The target is a transcription elongation factor GreA/GreB C-terminal domain-containing protein from Pseudomonadota.

Target sequence: MNVLSPTNAVRTLNELDHVRIAKLVDAGDAAHAQVQSLLDNADLLAPAEMPADVVTMRSRVRVAELTGADPREIVLSYPAEADAAQGHVSVLSPVGTGLLGMKAGEVAEWTLPDGRAAALRVQAVVFQPEASGDYLR

Starting minibinder: MKILNKEEYIQTKKDYAQIKEDHKDYGKLVKRKGLTAPRLEILDRFEKLLFELKMEIEDYEANN

Predicted structure:
């Protein structure tokens, strides 16, 4: 099963996010297989070219179950910044990898560590660093 | 941003080092994919940010 997208759509990533995430992924590390596949197959745009409705690193995103139940906000984070109590989700986690590069309105899908499928609807990108110019730090 | 205390100073030095590495790695990407106006803008912003952070670090060190 290709873990990039259930629809086989190619995701678009910010070039800087790609560079930063690539430094965190060890070649051949099975725990990073999903994010490695995402990095290998994504189309890249310069940060200023990113559409405002795409989930990028440090974006604040409203997500919900496919039915609209349990809406909540998360921040897609680098591992050192992850903090479940604050809703900061690591990009290297299955859910984080599933969300990176998705657009508002789309459904992110991923495989949990135990093999079960999971999904969330991206309802909105509440804050995107690229849209505010705040992405170099 | 002015550095107000030692905790901010330590964090700013860490940020500076990380941003400097990001600038280097983005530059490698630009060399591979080619220089475009959007990519040049990003490189210029890196240079300005790094200069600003360096000045704030040096100002703190000179006064503390």
């Amino acid at each position: 099963m290709n873990v990039l997208s259930p629809t086989n759509a190619v995701r678009t990533l910010n070039e800087l996010d790609h560079v930063r995430i690539a430094k965190l992924v060890d070649a051949g590390d099975a725990a990073h297989a999903q994010v490695q596949s995402l990095l290998d197959n994504a189309d890249l745009l310069a940060p200023a070219e990113m559409p405002a409705d795409v989930v990028t690193m440090r974006s604040r995103v409203r997500v919900a179950e496919l039915t609209g139940a349990d809406p909540r906000e998360i921040v897609l984070s680098y591992p050192a910044e992850a903090d479940a109590a604050q809703g900061h989700v690591s990009v290297l986690s299955p859910v984080g990898t599933g969300l990176l590069g998705m657009k508002a309105g789309e459904v992110a899908e991923w495989t949990l560590p135990d093999g079960r499928a999971a999904a969330l609807r991206v309802q909105a990108v509440v804050f995107q660093p690229e849209a505010s110019g705040d992405y170099l730090r | 941003m002015k550095i107000l205390n030692k905790e901010e100073y330590i964090q700013t030095k860490k940020d500076y080092a990380q941003i400097k590495e990001d600038h280097k790695d983005y530059g490698k990407l630009v060399k591979r994919k080619g220089l475009t106006a959007p990519r040049l803008e990003i490189l210029d912003r890196f240079e300005k940010l790094l200069f600003e952070l360096k000045m704030e670090i040096e100002d703190y060190e000179a006064n503390n």

All structures and binding effects described here are computed predictions, not measurements.

## Round 1: L29->F

What does an aromatic ring do in place of leucine on the binder's first helix?

Prediction: L29->F is predicted to bind more tightly and becomes the incumbent, the design that receives the next mutation. Phenylalanine keeps leucine's contacts with target E15 and V19 and extends to L44. Elsewhere, binder Y26 meets target L16, while target K23 gains packing from binder D25 and loses its salt bridge to binder D22. A longer nonpolar side chain may fit this patch better.

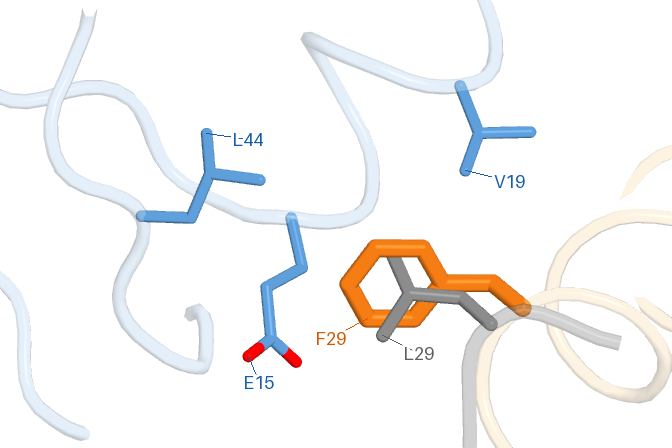
L29->F, with the old side chain in gray, the new one in orange, and target E15, V19 and L44 in blue. Each close-up shows one of several predicted models, with close polar atoms joined by dashes; the text goes by what most predictions agree on, which may be fewer bonds.

## Round 2: F46->I

Can isoleucine stand in for phenylalanine on the binder's second helix?

Prediction: F46->I scores below the incumbent and is dropped. The ring rests against target L16 and L136, whereas isoleucine only grazes L16 and V19, and the binder sits differently. The branched side chain is probably too short to span both leucines.

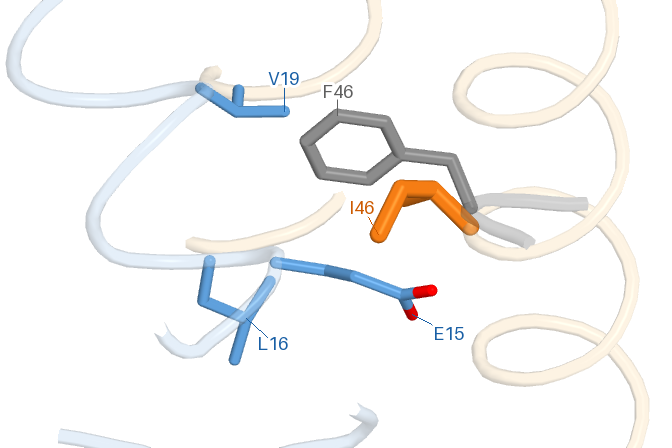
F46->I near target E15, L16 and V19, with the old binder overlaid on the new pose.

## Round 3: E41->F

What follows when a glutamate on the second helix becomes phenylalanine?

Prediction: With E41->F, predicted affinity rises, and the mutation is kept. Glutamate has no lasting partner on the target, but the ring lies against target A48. This new hydrophobic contact seems to outweigh the lost packing between binder R45 and target Y135.

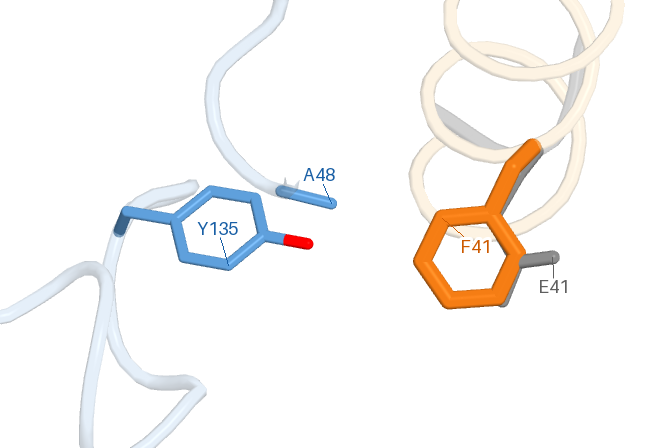
E41->F beside target A48 and Y135.

## Round 4: D22->E

Does it matter if an acidic side chain on the first helix grows by one carbon?

Prediction: D22->E comes out far behind in the prediction and is discarded. Both acids lie against target R20 and form a salt bridge with it, so the contacts do not explain the gap.

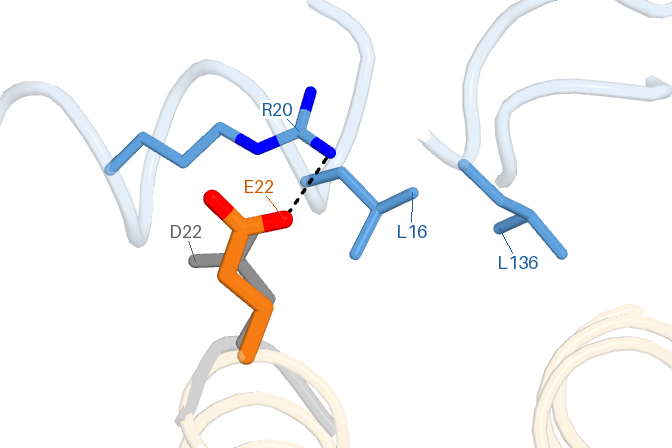
D22->E with target L16, R20 and L136.

## Round 5: I42->W

How does the second helix respond to tryptophan in place of isoleucine?

Prediction: I42->W scores far below the incumbent, which stays. Isoleucine nestles against target P47 and Y135, while the tryptophan variant cannot be placed reliably on the target. The bulky indole may not fit the available space.

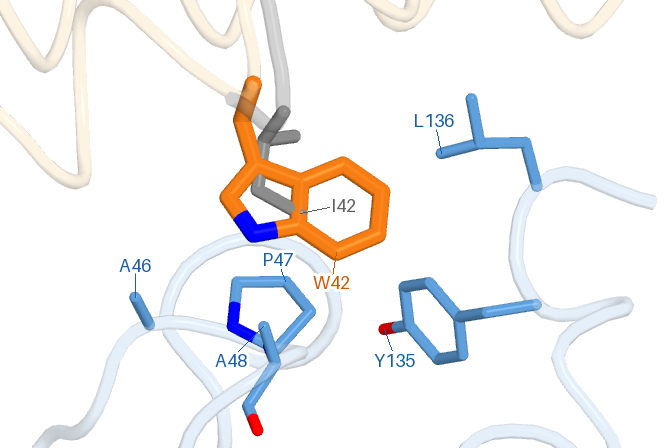
I42->W among target A46, P47, A48, Y135 and L136.

## Round 6: E21->L

What is the effect of trading a first-helix glutamate for leucine?

Prediction: E21->L leaves predicted affinity about the same and is not adopted. Glutamate forms a salt bridge with target K23, and leucine makes no consistent contact. The bridge appears dispensable, perhaps because binder D25 also pairs with that lysine.

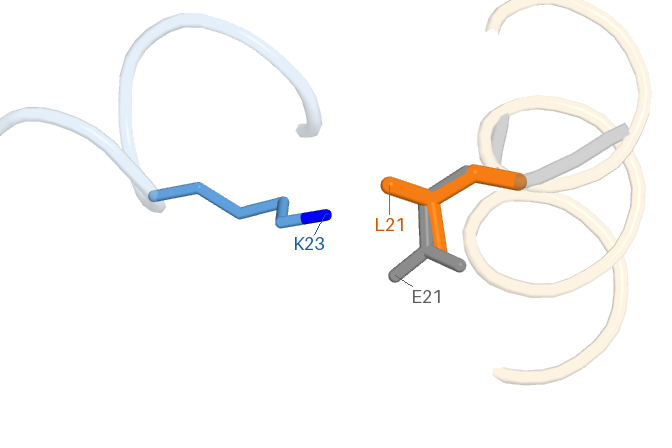
E21->L near target K23.

## Round 7: P38->V

What happens when valine replaces the proline early in the second helix?

Prediction: P38->V is predicted to bind more weakly, so proline stays. Valine keeps the contact with target E49 and adds A46, but binder F41 parts from target A48. Proline's compact, rigid ring may help seat this end of the helix.

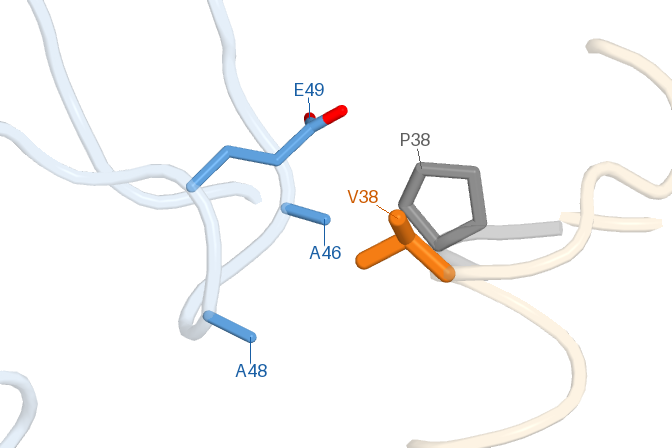
P38->V beside target A46, A48 and E49.

## Round 8: F46->V

How does a small hydrophobic residue fare at binder position 46?

Prediction: Predicted affinity falls sharply with F46->V, and the mutation is rejected. Like isoleucine, valine merely brushes target L16 and V19, giving up the ring's packing against L16 and L136. It probably leaves even more of this nonpolar site unfilled.

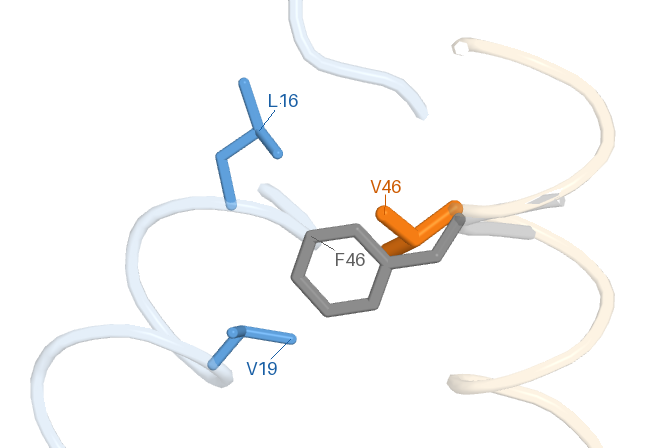
F46->V near target L16 and V19, with the old binder superimposed on the new pose.

## Round 9: F29->M

How does flexible methionine compare with the ring at binder position 29?

Prediction: F29->M comes out about level in the prediction, and phenylalanine is retained. Methionine touches target E15 and V19 but not L44. Neither aromaticity nor the L44 contact therefore seems essential, and a long nonpolar side chain may be enough.

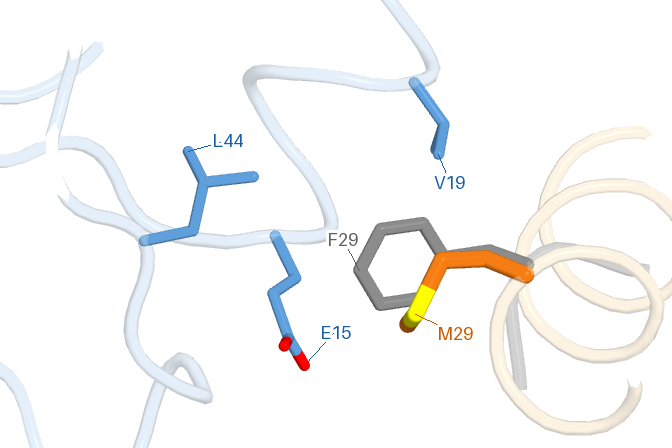
F29->M with target E15, V19 and L44.

## Round 10: R39->K

Are arginine and lysine interchangeable at this second-helix position?

Prediction: R39->K is predicted to destabilize the complex greatly and is dropped. Arginine lies along target E15 and forms a salt bridge with it, while lysine finds no stable partner. Binder Y26 also loses target L16, and binder R45 loses its hydrogen bond to target Y135. Arginine's reach and broad guanidinium group likely matter beyond its charge.

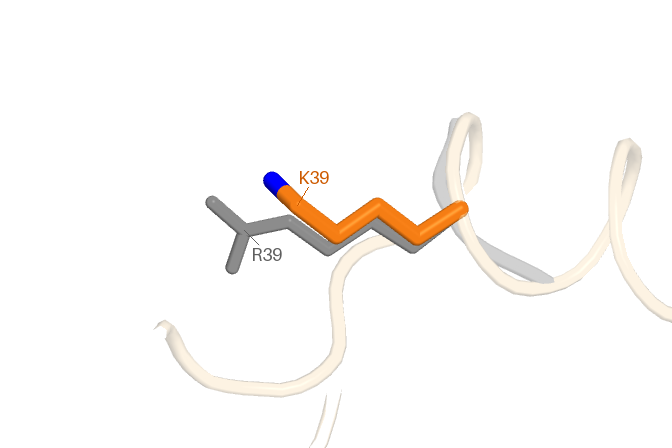
R39->K, with the old binder overlaid on the new pose and no target residue near enough to draw.

## Round 11: E58->K

What does a charge reversal late in the second helix do?

Prediction: E58->K scores about even with the incumbent and is not kept. Neither side chain engages the target, which probably explains why the charge matters so little.

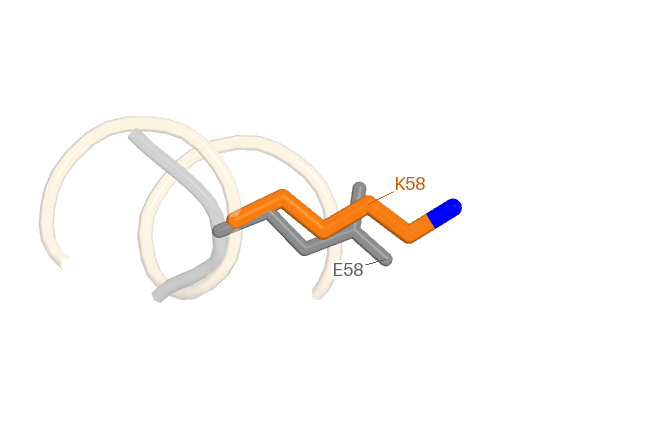
E58->K, with no target residue close enough to show.

## Round 12: M1->E

Does an acid at the binder's N-terminus change the picture?

Prediction: Predicted binding is essentially unchanged by M1->E, so methionine remains. This loop position has no persistent contact with the target in either form.

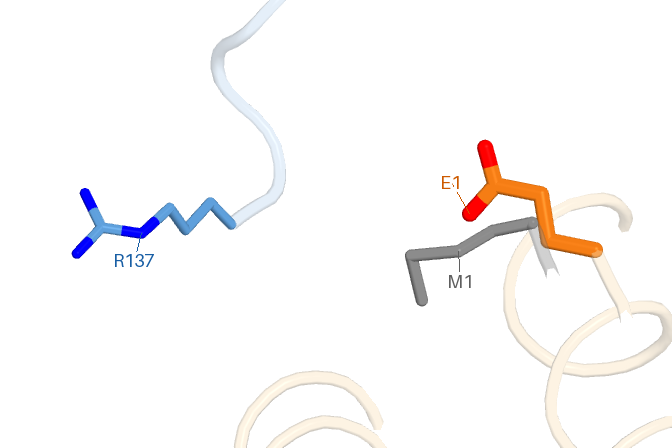
M1->E with target R137.

## Round 13: F46->W

What about a larger aromatic at binder position 46?

Prediction: F46->W falls far behind in the prediction and is set aside. Phenylalanine fits against target L16 and L136, but tryptophan yields no trustworthy binding arrangement. Together with isoleucine and valine, this suggests a site closely matched to phenylalanine's size and shape.

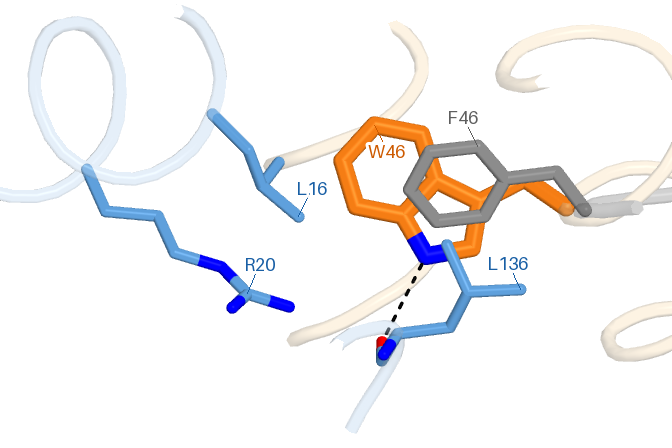
F46->W among target L16, R20 and L136.

## Round 14: I19->Y

What comes of exchanging a first-helix isoleucine for tyrosine?

Prediction: I19->Y is predicted to stabilize the complex and joins the incumbent. Isoleucine hardly reaches target L136 and R137, whereas tyrosine presses against L136 and hydrogen-bonds to R137. Binder F41 and R45 gain packing with target Y135, and R45 also meets target L136, though it loses its hydrogen bond to Y135. A ring with a polar tip plausibly suits the target's partly hydrophobic, partly charged tail.

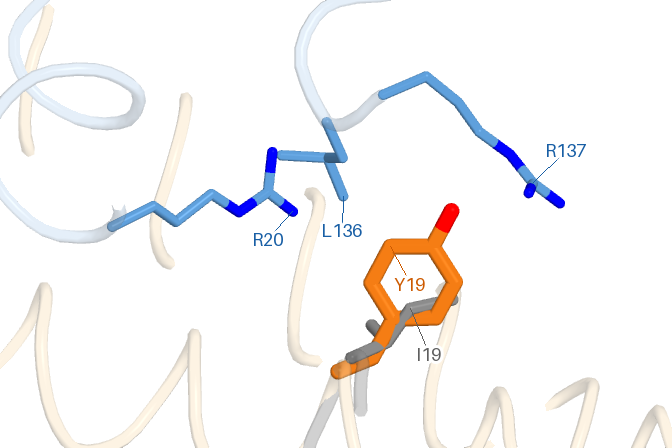
I19->Y beside target R20, L136 and R137.

## Round 15: H23->L

Does leucine in place of histidine on the first helix make a difference?

Prediction: H23->L roughly ties with the incumbent in the prediction and is left out. Neither residue holds a contact with the target. Packing lapses between binder D22 and target R20 and between binder R45 and target L136, apparently at little cost.

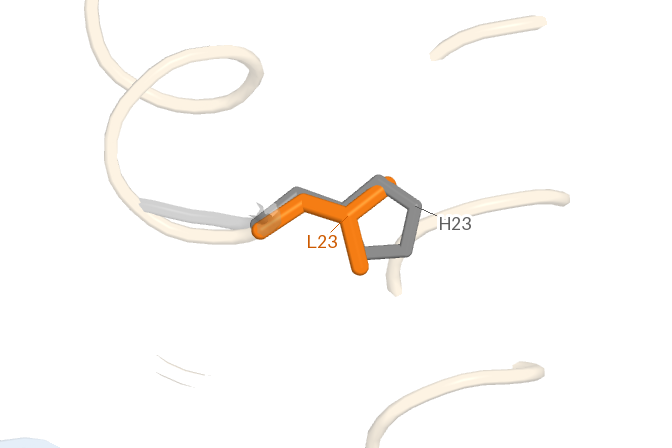
H23->L, with no target residue within drawing range.

## Round 16: P38->H

How does histidine's ring compare with proline's at binder position 38?

Prediction: P38->H is predicted to bind much more weakly and is discarded. Histidine touches target A46 as well as E49, and binder R45 regains its hydrogen bond to target Y135. However, binder F41 loses target A48 and Y135, and binder Y19 loses target L136. As with valine, replacing proline seems to unsettle packing elsewhere.

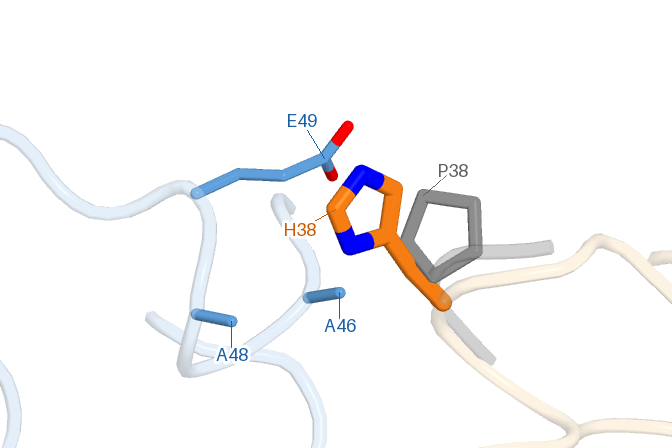
P38->H near target A46, A48 and E49.

## Round 17: P38->E

What does a negative charge do at the same position?

Prediction: P38->E scores far below the incumbent, and proline again stays. Glutamate contacts target A46 instead of E49. Binder Y19, Y26 and F41 lose their packing with target L136, E15 and A48, respectively, although binder R45 hydrogen-bonds to target Y135 and binder L49 reaches target R137. Repulsion from target E49 may contribute, but every replacement tried separates binder F41 from target A48, which points to proline's shape.

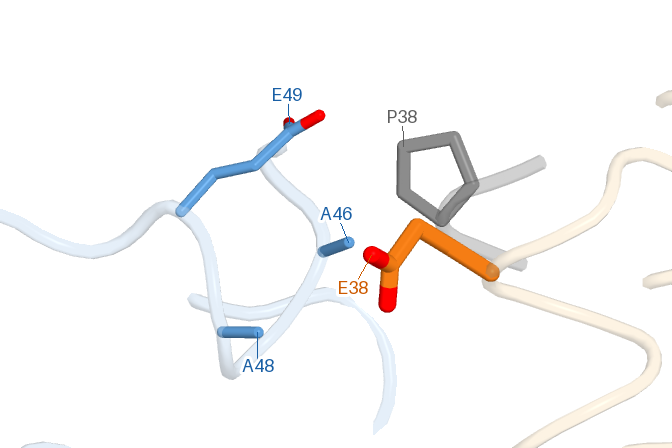
P38->E with target A46, A48 and E49.

## Round 18: Y19->E

How does glutamate do at binder position 19, near the target's terminal arginine?

Prediction: Y19->E lowers predicted affinity steeply and is rejected. Glutamate touches target R137 without forming a salt bridge, and both tyrosine's hydrogen bond and its contact with target L136 disappear. Opposite charge alone seems a poor substitute for the ring and hydroxyl.

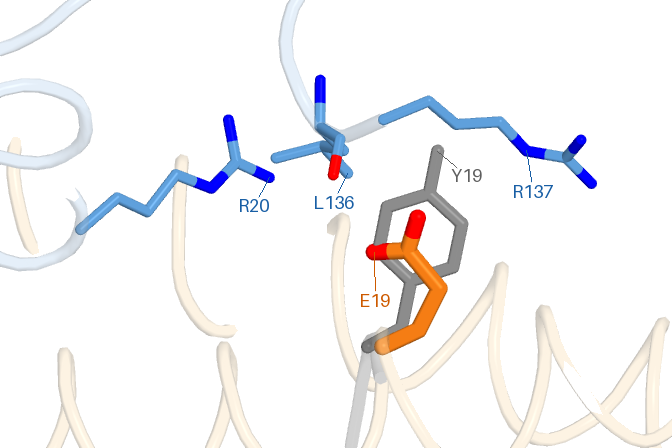
Y19->E near target R20, L136 and R137.

## Round 19: D22->Y

What results from tyrosine at binder position 22?

Prediction: D22->Y comes out far behind in the prediction, so aspartate stays. Tyrosine still leans on target R20 but cannot form the salt bridge. Since glutamate keeps the bridge and also fares badly, aspartate's short length may matter in addition to its charge.

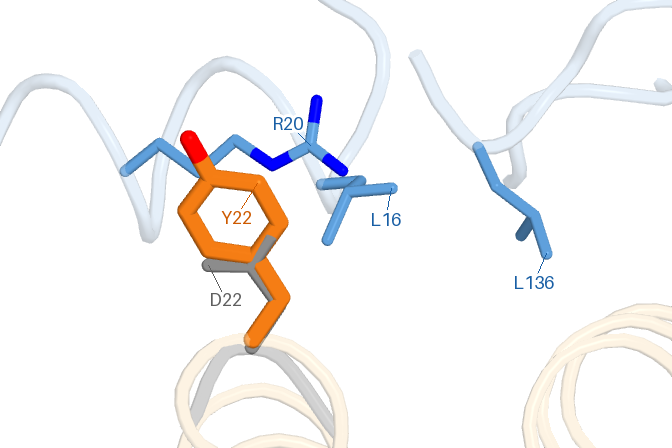
D22->Y beside target L16, R20 and L136.

## The final design

The best design carries I19->Y/L29->F/E41->F. It scores far above the starting binder, and its interface is predicted with confidence.

Final sequence: MKILNKEEYIQTKKDYAQYKEDHKDYGKFVKRKGLTAPRLFILDRFEKLLFELKMEIEDYEANN

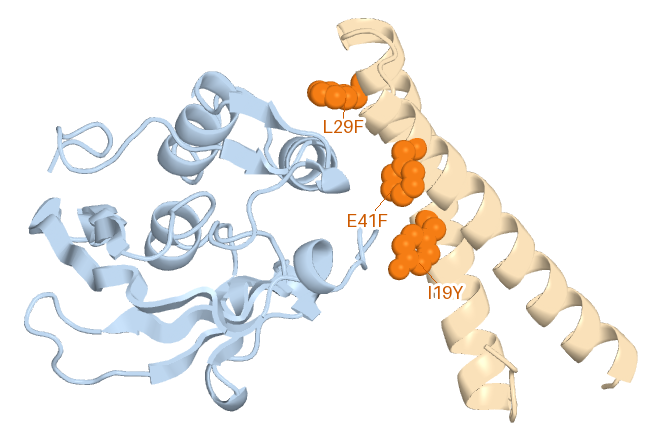
The final complex, with the target in pale blue, the binder in pale orange and the side chains of I19->Y/L29->F/E41->F as orange spheres.

## What this target wants

The predictions favor a closely fitted hydrophobic center, with binder F46 against target L16 and L136 and binder I42 against target P47 and Y135. Around it, they reward tyrosine at binder position 19 for target L136 and R137, phenylalanine at 41 for target A48 and Y135, and phenylalanine or methionine at 29 for target E15 and V19.

The favored charge pairs are specific: binder D22 with target R20, and binder R39 with target E15. Binder D25, Y26, R45 and L49 also line the modelled interface, but no round tests them directly.

The predictions argue against smaller branched residues at binder position 46, tryptophan at 42 or 46, glutamate at 19, and replacing P38. Even the charge-preserving swaps D22->E and R39->K carry a large predicted cost, while the mutations tried at binder positions 1, 21, 23 and 58 make little difference.